# Reading a minibinder interface on a bacterial 4VR protein

The starting design is an 87-residue helical minibinder that finds no well-defined position on its target, a bacterial 4-vinyl reductase 4VR domain-containing protein. Every structure here is modeled, and every verdict on binding is a prediction drawn from those models, not a measurement.

Target sequence: MSSDKTLQTVKCPDNFTPLFSQAEQIMGSFFGDLQRVPERGDIQISGVRYLLMRTDSLAIELHSELRKTFGEAGARQIRYKLARACGMRDAKMFHERLGVTDPTMKLALGPVHFAHVGWANVDIFPESTPQPNENYFLVYDHPYSFEASSFIDNGITSDHPVCFMNAGYSAGWCEVSFGVELRAEEITCRARGDEKCIFVMAPPQFIEQRSREFRQKAGLL

Starting design: SDDNLTDEEAKAKAIDLLDELEYSWKFLISFKNEKDPDLKAVEEMYEENLEVAADTLEFLKKHGADTEANIKRLIDITKKGIKEYNA

Here is the predicted structure of the unmutated complex.
């Protein structure tokens, strides 16, 4: 009981702590049943098949190969779209498996799952107002984003944000959770030398405006 | 670096560049036609495709790979892409 209030996989405004504490209990139980069977080349977590890949493969090598064919802008969009499809598929599977119907609880499972599979931790800012309509807004940091960390660990500096898969996955999960079309954008990035990997998420038609308003209020460029 | 390519390497790379440009235009058009596309990304891909077409032409000329077939293909890919983009 007393330890239930200390979150391990997410930081959030205090009013969301009970929600994420519940999500942590659920996902902790799910990830507690890990079976690795090298004889079959098989990794399963509670009966769901996963695989391990080094983060550089997705953050650096995949991007480099896509860029050759589709250019820089195309590579960014393909990685975003792939991760968005993954986030949508995972959200649907977990929501059905766990019988969750409340949009806020549906969303809360996402950051916890995300942290367990090694994408990033999530720090949700108090300016966030997730809701099932066009006024949806989420703003958050991904401390230890695998994408930015891959650049940093390899001594690579980028002149733009690089966490396209983190953005896409989160957008896909949240879109399924709330039934609202969403887009996410990383507006500051550790791979660019910024202090944090800050993201905004809103409906496509409002994301530029909401991003600009947040950056102005926060003193960001 | 491209500076020391053999004739066979240059010919192969010319084909690769033309293939890649064609795929990039197809992706751009597909992406542009999605529901509520990121219009900034659409414009960036369009500009990049035009720059790549110009770079491809320079590569062809520099390495003697500017055959009638390669030039026609580059023009056809780019014209089709621009036409579909503006449709």
């Amino acid at each position: 009981m007393s330890s239930d209030k200390t979150l391990q996989t997410v930081k959030c405004p205090d009013n969301f702590t009970p929600l994420f504490s519940q999500a942590e209990q659920i996902m902790g139980s799910f990830f507690g049943d890990l079976q690795r069977v090298p004889e079959r080349g098989d990794i399963q977590i509670s009966g769901v098949r996963y695989l391990l890949m080094r983060t550089d493969s997705l953050a650096i090598e995949l991007h480099s190969e896509l860029r050759k064919t589709f250019g820089e802008a195309g590579a960014r969009q393909i990685r975003y779209k792939l991760a968005r499809a993954c986030g949508m598929r995972d959200a649907k599977m977990f929501h059905e498996r766990l019988g969750v119907t409340d949009p806020t609880m549906k969303l809360a499972l996402g950051p916890v799952h995300f942290a367990h599979v090694g994408w990033a931790n999530v720090d949700i800012f108090p300016e966030s107002t997730p809701q099932p309509n066009e006024n949806y807004f989420l703003v958050y940091d991904h401390p230890y984003s695998f994408e930015a960390s891959s650049f940093i660990d390899n001594g690579i500096t980028s002149d733009h944000p690089v966490c396209f898969m983190n953005a896409g996955y989160s957008a896909g999960w949240c879109e399924v959770s709330f039934g609202v079309e969403l887009r996410a954008e990383e507006i500051t990035c550790r791979a660019r030398g910024d202090e944090k990997c800050i993201f905004v998420m809103a409906p496509p038609q409002f994301i530029e405006q909401r991003s600009r308003e947040f950056r102005q209020k926060a003193g960001l460029l | 670096s491209d500076d020391n390519l053999t004739d066979e390497e240059a010919k192969a790379k010319a084909i690769d560049l033309l293939d890649e440009l064609e795929y990039s235009w197809k992706f751009l058009i597909s992406f542009k036609n999605e529901k509520d596309p990121d219009l900034k990304a659409v414009e960036e891909m369009y500009e990049e495709n035009l720059e790549v077409a110009a770079d491809t032409l320079e590569f062809l000329k520099k390495h003697g790979a500017d055959t009638e077939a390669n030039i026609k293909r580059l023009i056809d890919i780019t014209k089709k892409g621009i036409k579909e983009y503006n449709a």

Each new design makes one substitution in the best design so far, the incumbent, and is judged against it.

## The binder's first helix

F27N replaces Phe27, in the binder's first helix, with a small polar asparagine. The start's placement is too uncertain to say what the ring touches. Relative to the incumbent, F27N weakens the predicted association with the target. This design has no reliable placement either, so contacts cannot explain the difference. Phe27 stays.

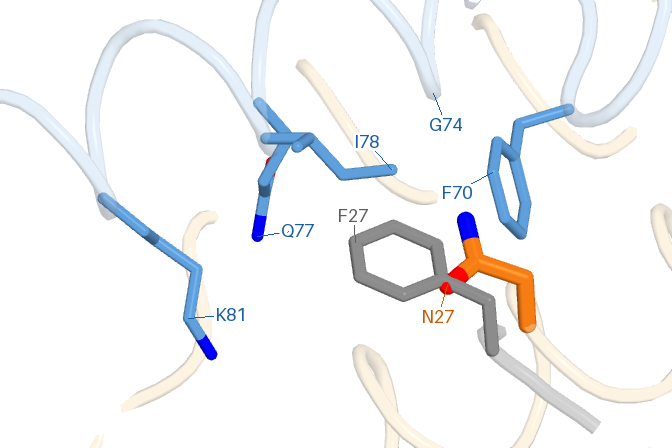
F27N, with the old side chain in gray, the new one in orange, and target residues including Phe70, Gln77 and Ile78 in blue. Throughout, dashed lines are the polar contacts of just the one model drawn; a bond that most other predictions lack is treated as absent in the text.

E20R reverses the charge at the binder's Glu20, whose contacts on the same helix are also unknown. The E20R variant shows greatly improved predicted binding and becomes the incumbent. The binder now takes a definite position, with Arg20 lying against the target's Lys68 and Thr69. Simple charge pairing is an unlikely cause, since lysine is also positive; arginine's reach may matter more.

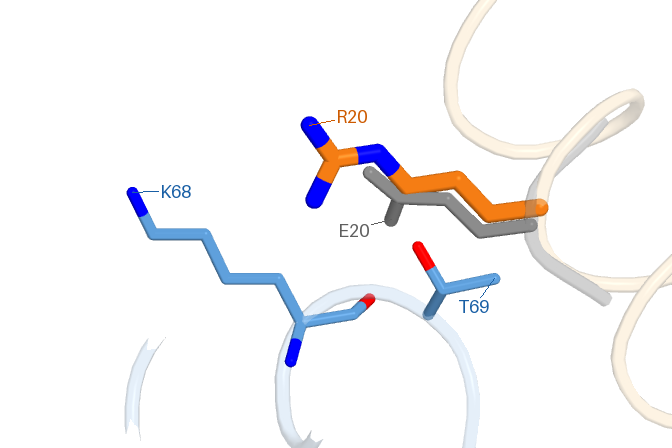
E20R beside the target's Lys68 and Thr69.

## Both helices and the target's helical face

A41L enlarges Ala41, which sits in the binder's second helix and rests on the target's Gln77. Introduced into this binder, A41L is a major setback for predicted binding. The complex loses its defined arrangement, probably because a spot that fits a methyl group has no room for leucine. Ala41 stays.

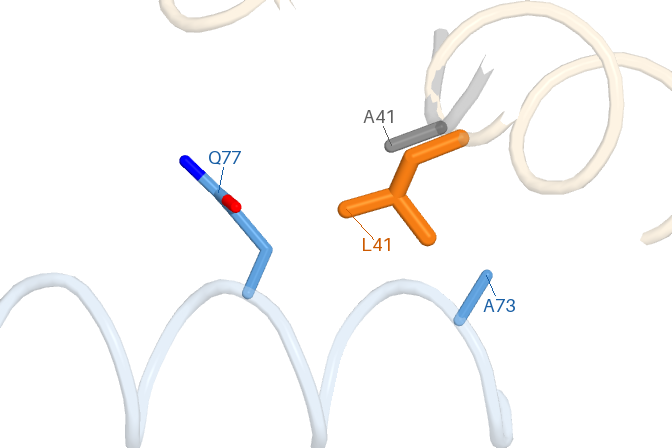
A41L near the target's Ala73 and Gln77.

Further along that helix, E48H replaces Glu48, which hydrogen-bonds to the backbone of the target's Glu72 and Ala73 and leans on Ala73. E48H is expected to leave binding about as it is. His48 bonds instead to the backbone of the target's Thr69 and Gly71 and packs against Phe70 and Gly71. Elsewhere, the binder's Ser24 and Glu44 gain contacts while its Arg20 and Tyr23 give some up. The trade appears to be even, and the incumbent keeps Glu48.

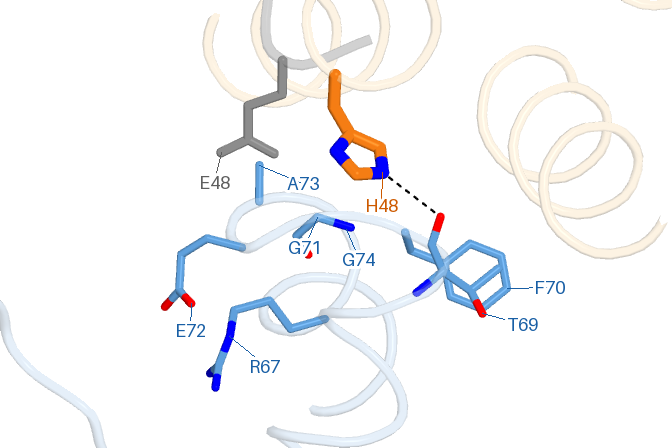
E48H alongside the target's Arg67 and the stretch from Thr69 to Gly74.

R20A trims the binder's Arg20, which touches the target's Lys68 and Thr69. Relative to the incumbent, R20A weakens the modeled association. Ala20 still meets Thr69 but no longer reaches Lys68, suggesting that the longer side chain supplies useful contact. Arginine stays.

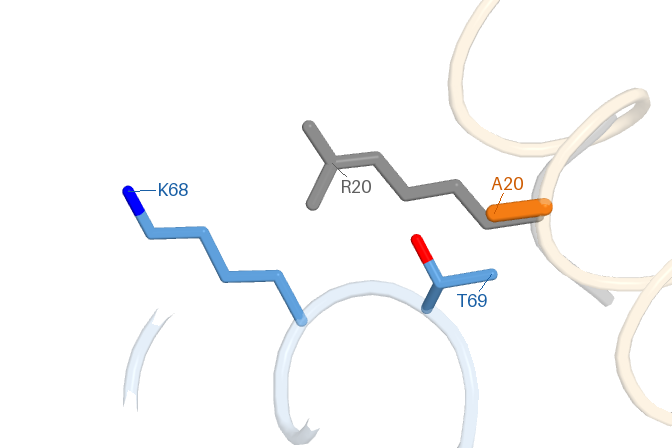
R20A beside the target's Lys68 and Thr69.

M45L changes the second helix's Met45, which lies over the target's Ala73 and Gly74. The M45L variant shows sharply reduced predicted binding and is set aside. The binder can no longer be placed with confidence. Although the two side chains are similar in size, flexible, unbranched methionine may settle against these small residues in a way leucine cannot.

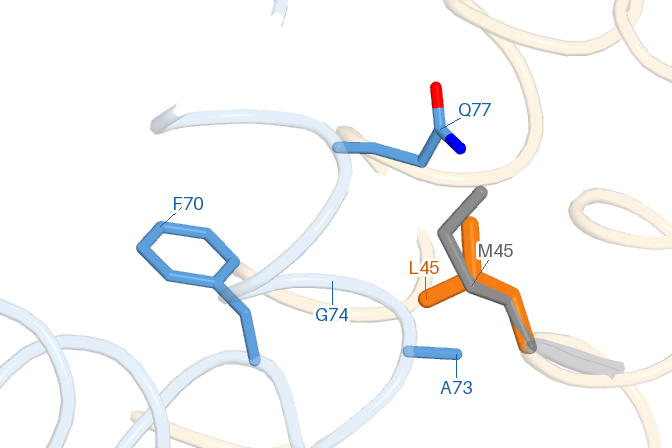
M45L among the target's Phe70, Ala73, Gly74 and Gln77.

R20L puts a hydrophobic side chain where the binder's Arg20 meets the target's Lys68 and Thr69. In this binder, R20L is a large setback for computed binding, and no dependable arrangement remains. With glutamate, alanine and leucine all trailing arginine, the position seems to favor a long side chain with a positive, hydrogen-bonding tip. Arg20 is retained.

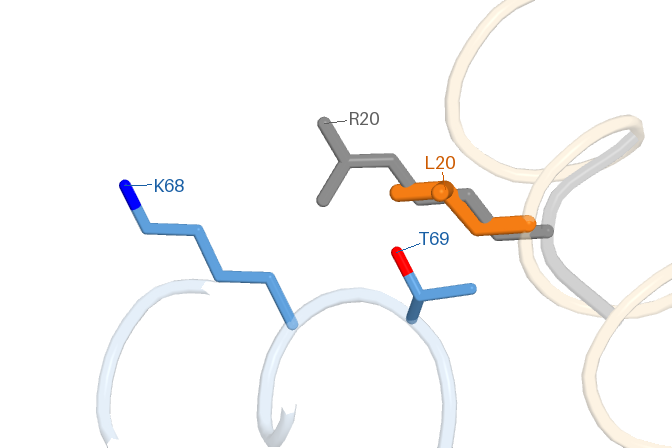
R20L beside the target's Lys68 and Thr69.

## The connecting loop and the helix beyond it

D36Y alters the loop between the two binder helices. Asp36 sits close to the target's Glu181, another negative charge, and makes a backbone hydrogen bond to the target's Arg183. D36Y is expected to improve binding, and this design becomes the incumbent. Tyr36 keeps the backbone bond and packs against the target's Glu181 and Pro204. Both the relief of repulsion and the ring's added surface may contribute.

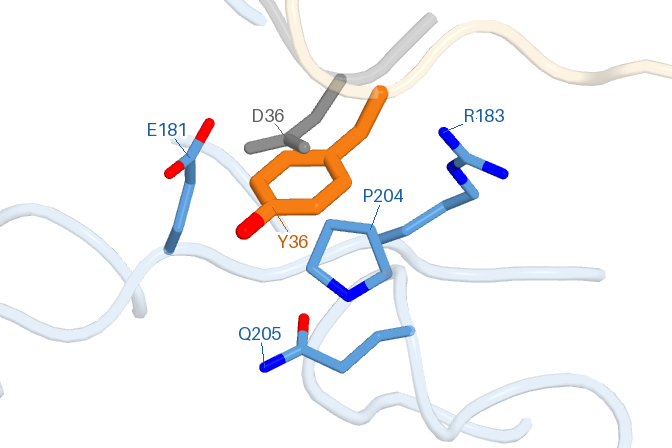
D36Y with the target's Glu181, Arg183, Pro204 and Gln205.

M45L returns, now with Tyr36 in place and the binder's Met45 still covering the target's Ala73 and Gly74. Relative to the incumbent, M45L greatly weakens the predicted association. This time the binder has a defined position, but Leu45 only grazes the target's Phe70, Ala73 and Gly74. That supports the idea that shape matters here beyond hydrophobicity. Met45 stays.

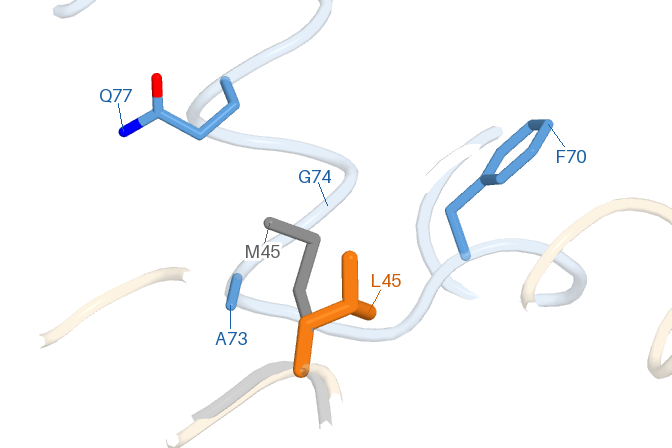
M45L near the target's Phe70, Ala73, Gly74 and Gln77.

K35V replaces the binder loop's Lys35, which forms a salt bridge with the target's Glu181. The K35V variant shows much poorer predicted binding and is dropped. The binder loses its settled position. Valine cannot make the salt bridge, and its branching next to the backbone may also disturb the loop.

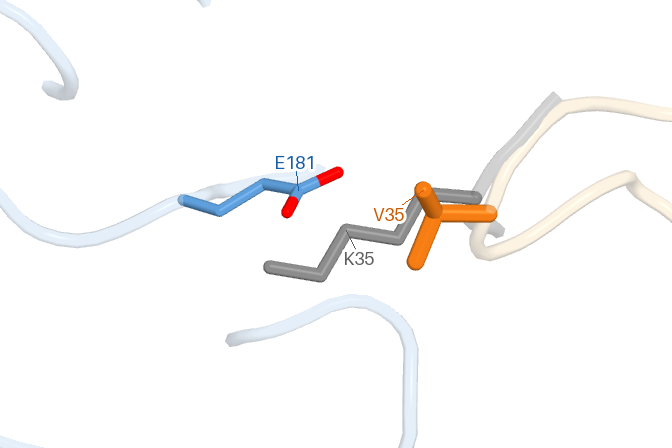
K35V beside the target's Glu181.

## Around the target's Thr69

E48H is now made in the design carrying Tyr36. Here the binder's Glu48 touches the target's Gly71 and bonds to the backbone of Glu72 and Ala73. Introduced into this binder, E48H is an improvement for predicted binding and is carried forward.

His48 again bonds to the backbone of the target's Thr69 and Gly71 and rests against Phe70 and Gly71. The binder's Ser24 gains packing and a hydrogen bond to the Thr69 backbone, and its Glu44 reaches Ala73, while its Arg20 leaves Lys68 and its Tyr23 leaves Thr69. These shifts closely resemble the earlier ones, so they do not clearly explain the different outcome, though the Ser24 bond may help.

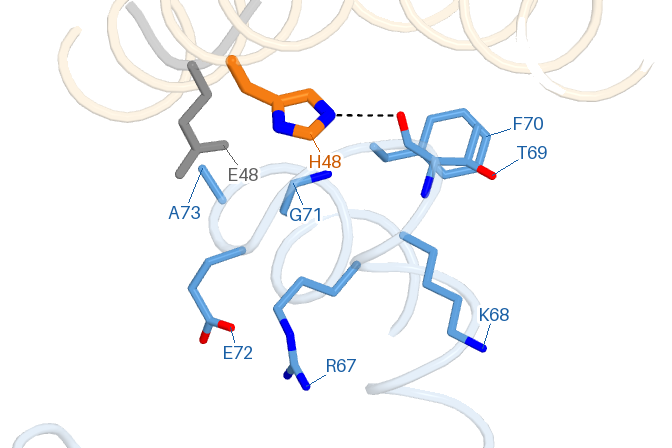
E48H alongside the target's residues from Arg67 to Ala73.

V52F enlarges Val52, one turn further along the binder's second helix, which has no consistent contact with the target. V52F is expected to improve binding, giving a new incumbent. Phe52 reaches the target's Thr69. The binder's Arg20 also regains its packing against Lys68 and hydrogen-bonds to that residue's backbone and to Thr69. The ring plausibly fills a gap and helps position the arginine.

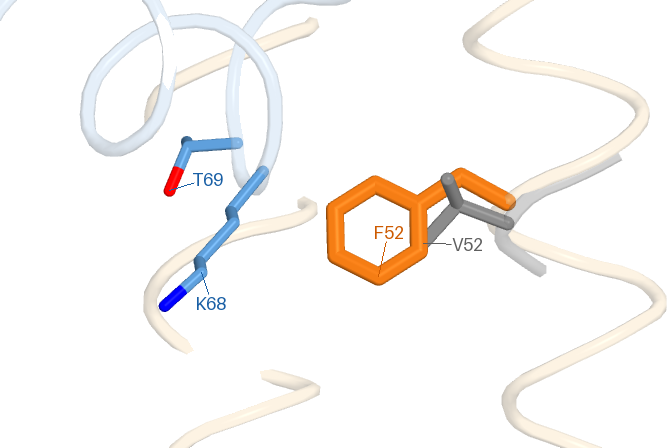
V52F near the target's Lys68 and Thr69.

F52K exchanges that ring, resting on the target's Thr69, for a flexible, charged lysine. Relative to the incumbent, F52K weakens the computed association. Lys52 hydrogen-bonds to the backbone of the target's Lys68, but the ring's packing is gone and the binder's Arg20 loses its hold on Lys68. The two positive binder side chains may compete for the same spot. Phe52 stays.

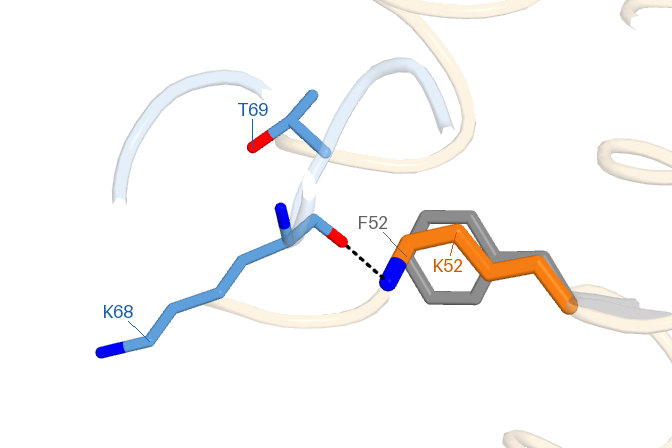
F52K near the target's Lys68 and Thr69.

## From the first helix into the loop

F27V shrinks the binder's Phe27, now nestled among the target's Phe70, Gln77, Ile78 and Lys81. The F27V variant shows essentially unchanged predicted binding. Val27 touches only Phe70, but the binder's Ser24, Phe31 and His48 pick up contacts with Phe70, Ile78 and Thr69, respectively. These neighbors may make up for the missing ring. The incumbent keeps Phe27.

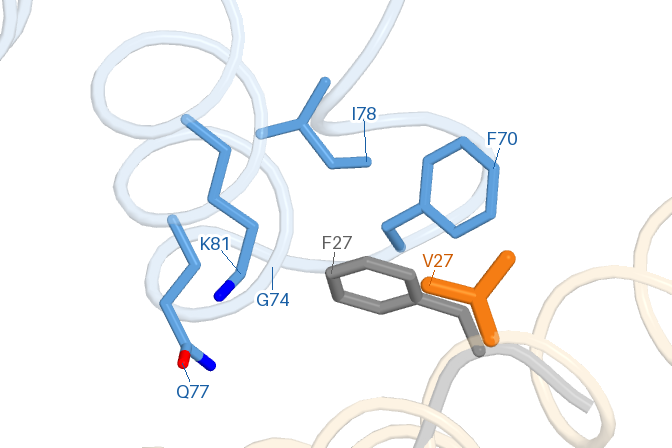
F27V among the target's Phe70, Gly74, Gln77, Ile78 and Lys81.

K26E reverses the charge of the binder's adjacent Lys26, which makes no lasting contact with the target. Introduced here, K26E is a roughly neutral change for predicted binding and is not kept. Glu26 does not engage the target either, which probably explains why its charge matters so little.

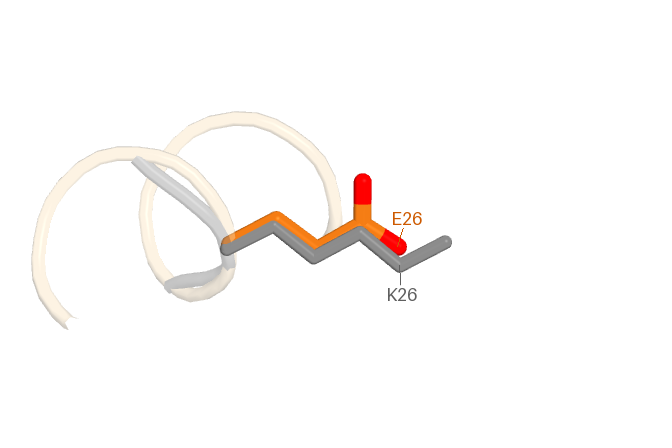
K26E on the binder, with no target residue close enough to draw.

Y36I replaces the binder loop's Tyr36, which now lies against the target's Glu181, Pro204 and Gln205 and has its backbone bond to Arg183. Y36I is expected to weaken binding severely, so tyrosine stays. Ile36 preserves the backbone bond and the Pro204 contact but loses Glu181 and Gln205. A new salt bridge between the binder's Glu44 and the target's Arg76 evidently does not compensate. Isoleucine is also uncharged, so tyrosine's advantage likely goes beyond removing aspartate's charge.

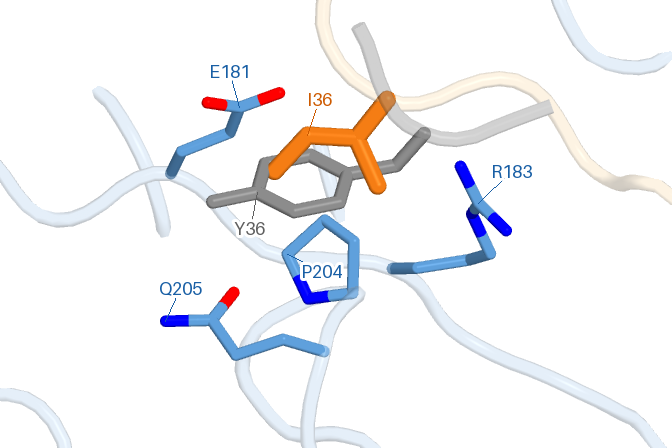
Y36I with the target's Glu181, Arg183, Pro204 and Gln205.

## The whole interface

The best design in the series is E20R/D36Y/E48H/V52F. It ranks far above the start in predicted binding and has a confidently modeled interface.

Its sequence: SDDNLTDEEAKAKAIDLLDRLEYSWKFLISFKNEKYPDLKAVEEMYEHNLEFAADTLEFLKKHGADTEANIKRLIDITKKGIKEYNA

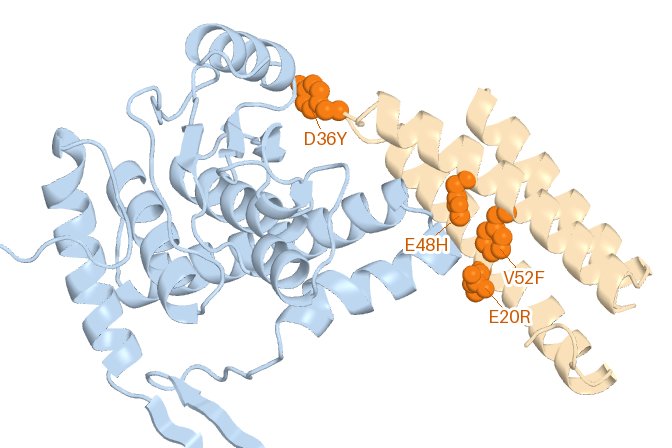
The whole final complex, with the target in pale blue, the binder in pale orange, and side chains that differ from the start as orange spheres.

The predictions favor a binder that surrounds the end of the target helix carrying Lys68, Thr69 and Phe70. That means a long arginine at binder position 20, an aromatic ring at 52, and Ser24 and His48 bonding to exposed target backbone, though histidine's advantage appears only with Tyr36 present. Against the target's Ala73, Gly74 and Gln77, they favor a small alanine at 41 and a flexible methionine at 45.

In the binder's loop, they favor a broad tyrosine at 36 and lysine at 35, although the lysine's salt bridge is not among the final contacts. The binder's Phe27 and Phe31 cover the target's Gln77 and Lys81, and its Glu34 pairs with Lys81. Position 27 tolerates valine, and 26 accepts either charge.

The predictions argue against leucine at 20, 41 or 45, alanine or glutamate at 20, asparagine at 27, valine at 35, aspartate or isoleucine at 36, and lysine at 52. On this surface, a hydrophobic side chain seems to help only where its shape fits.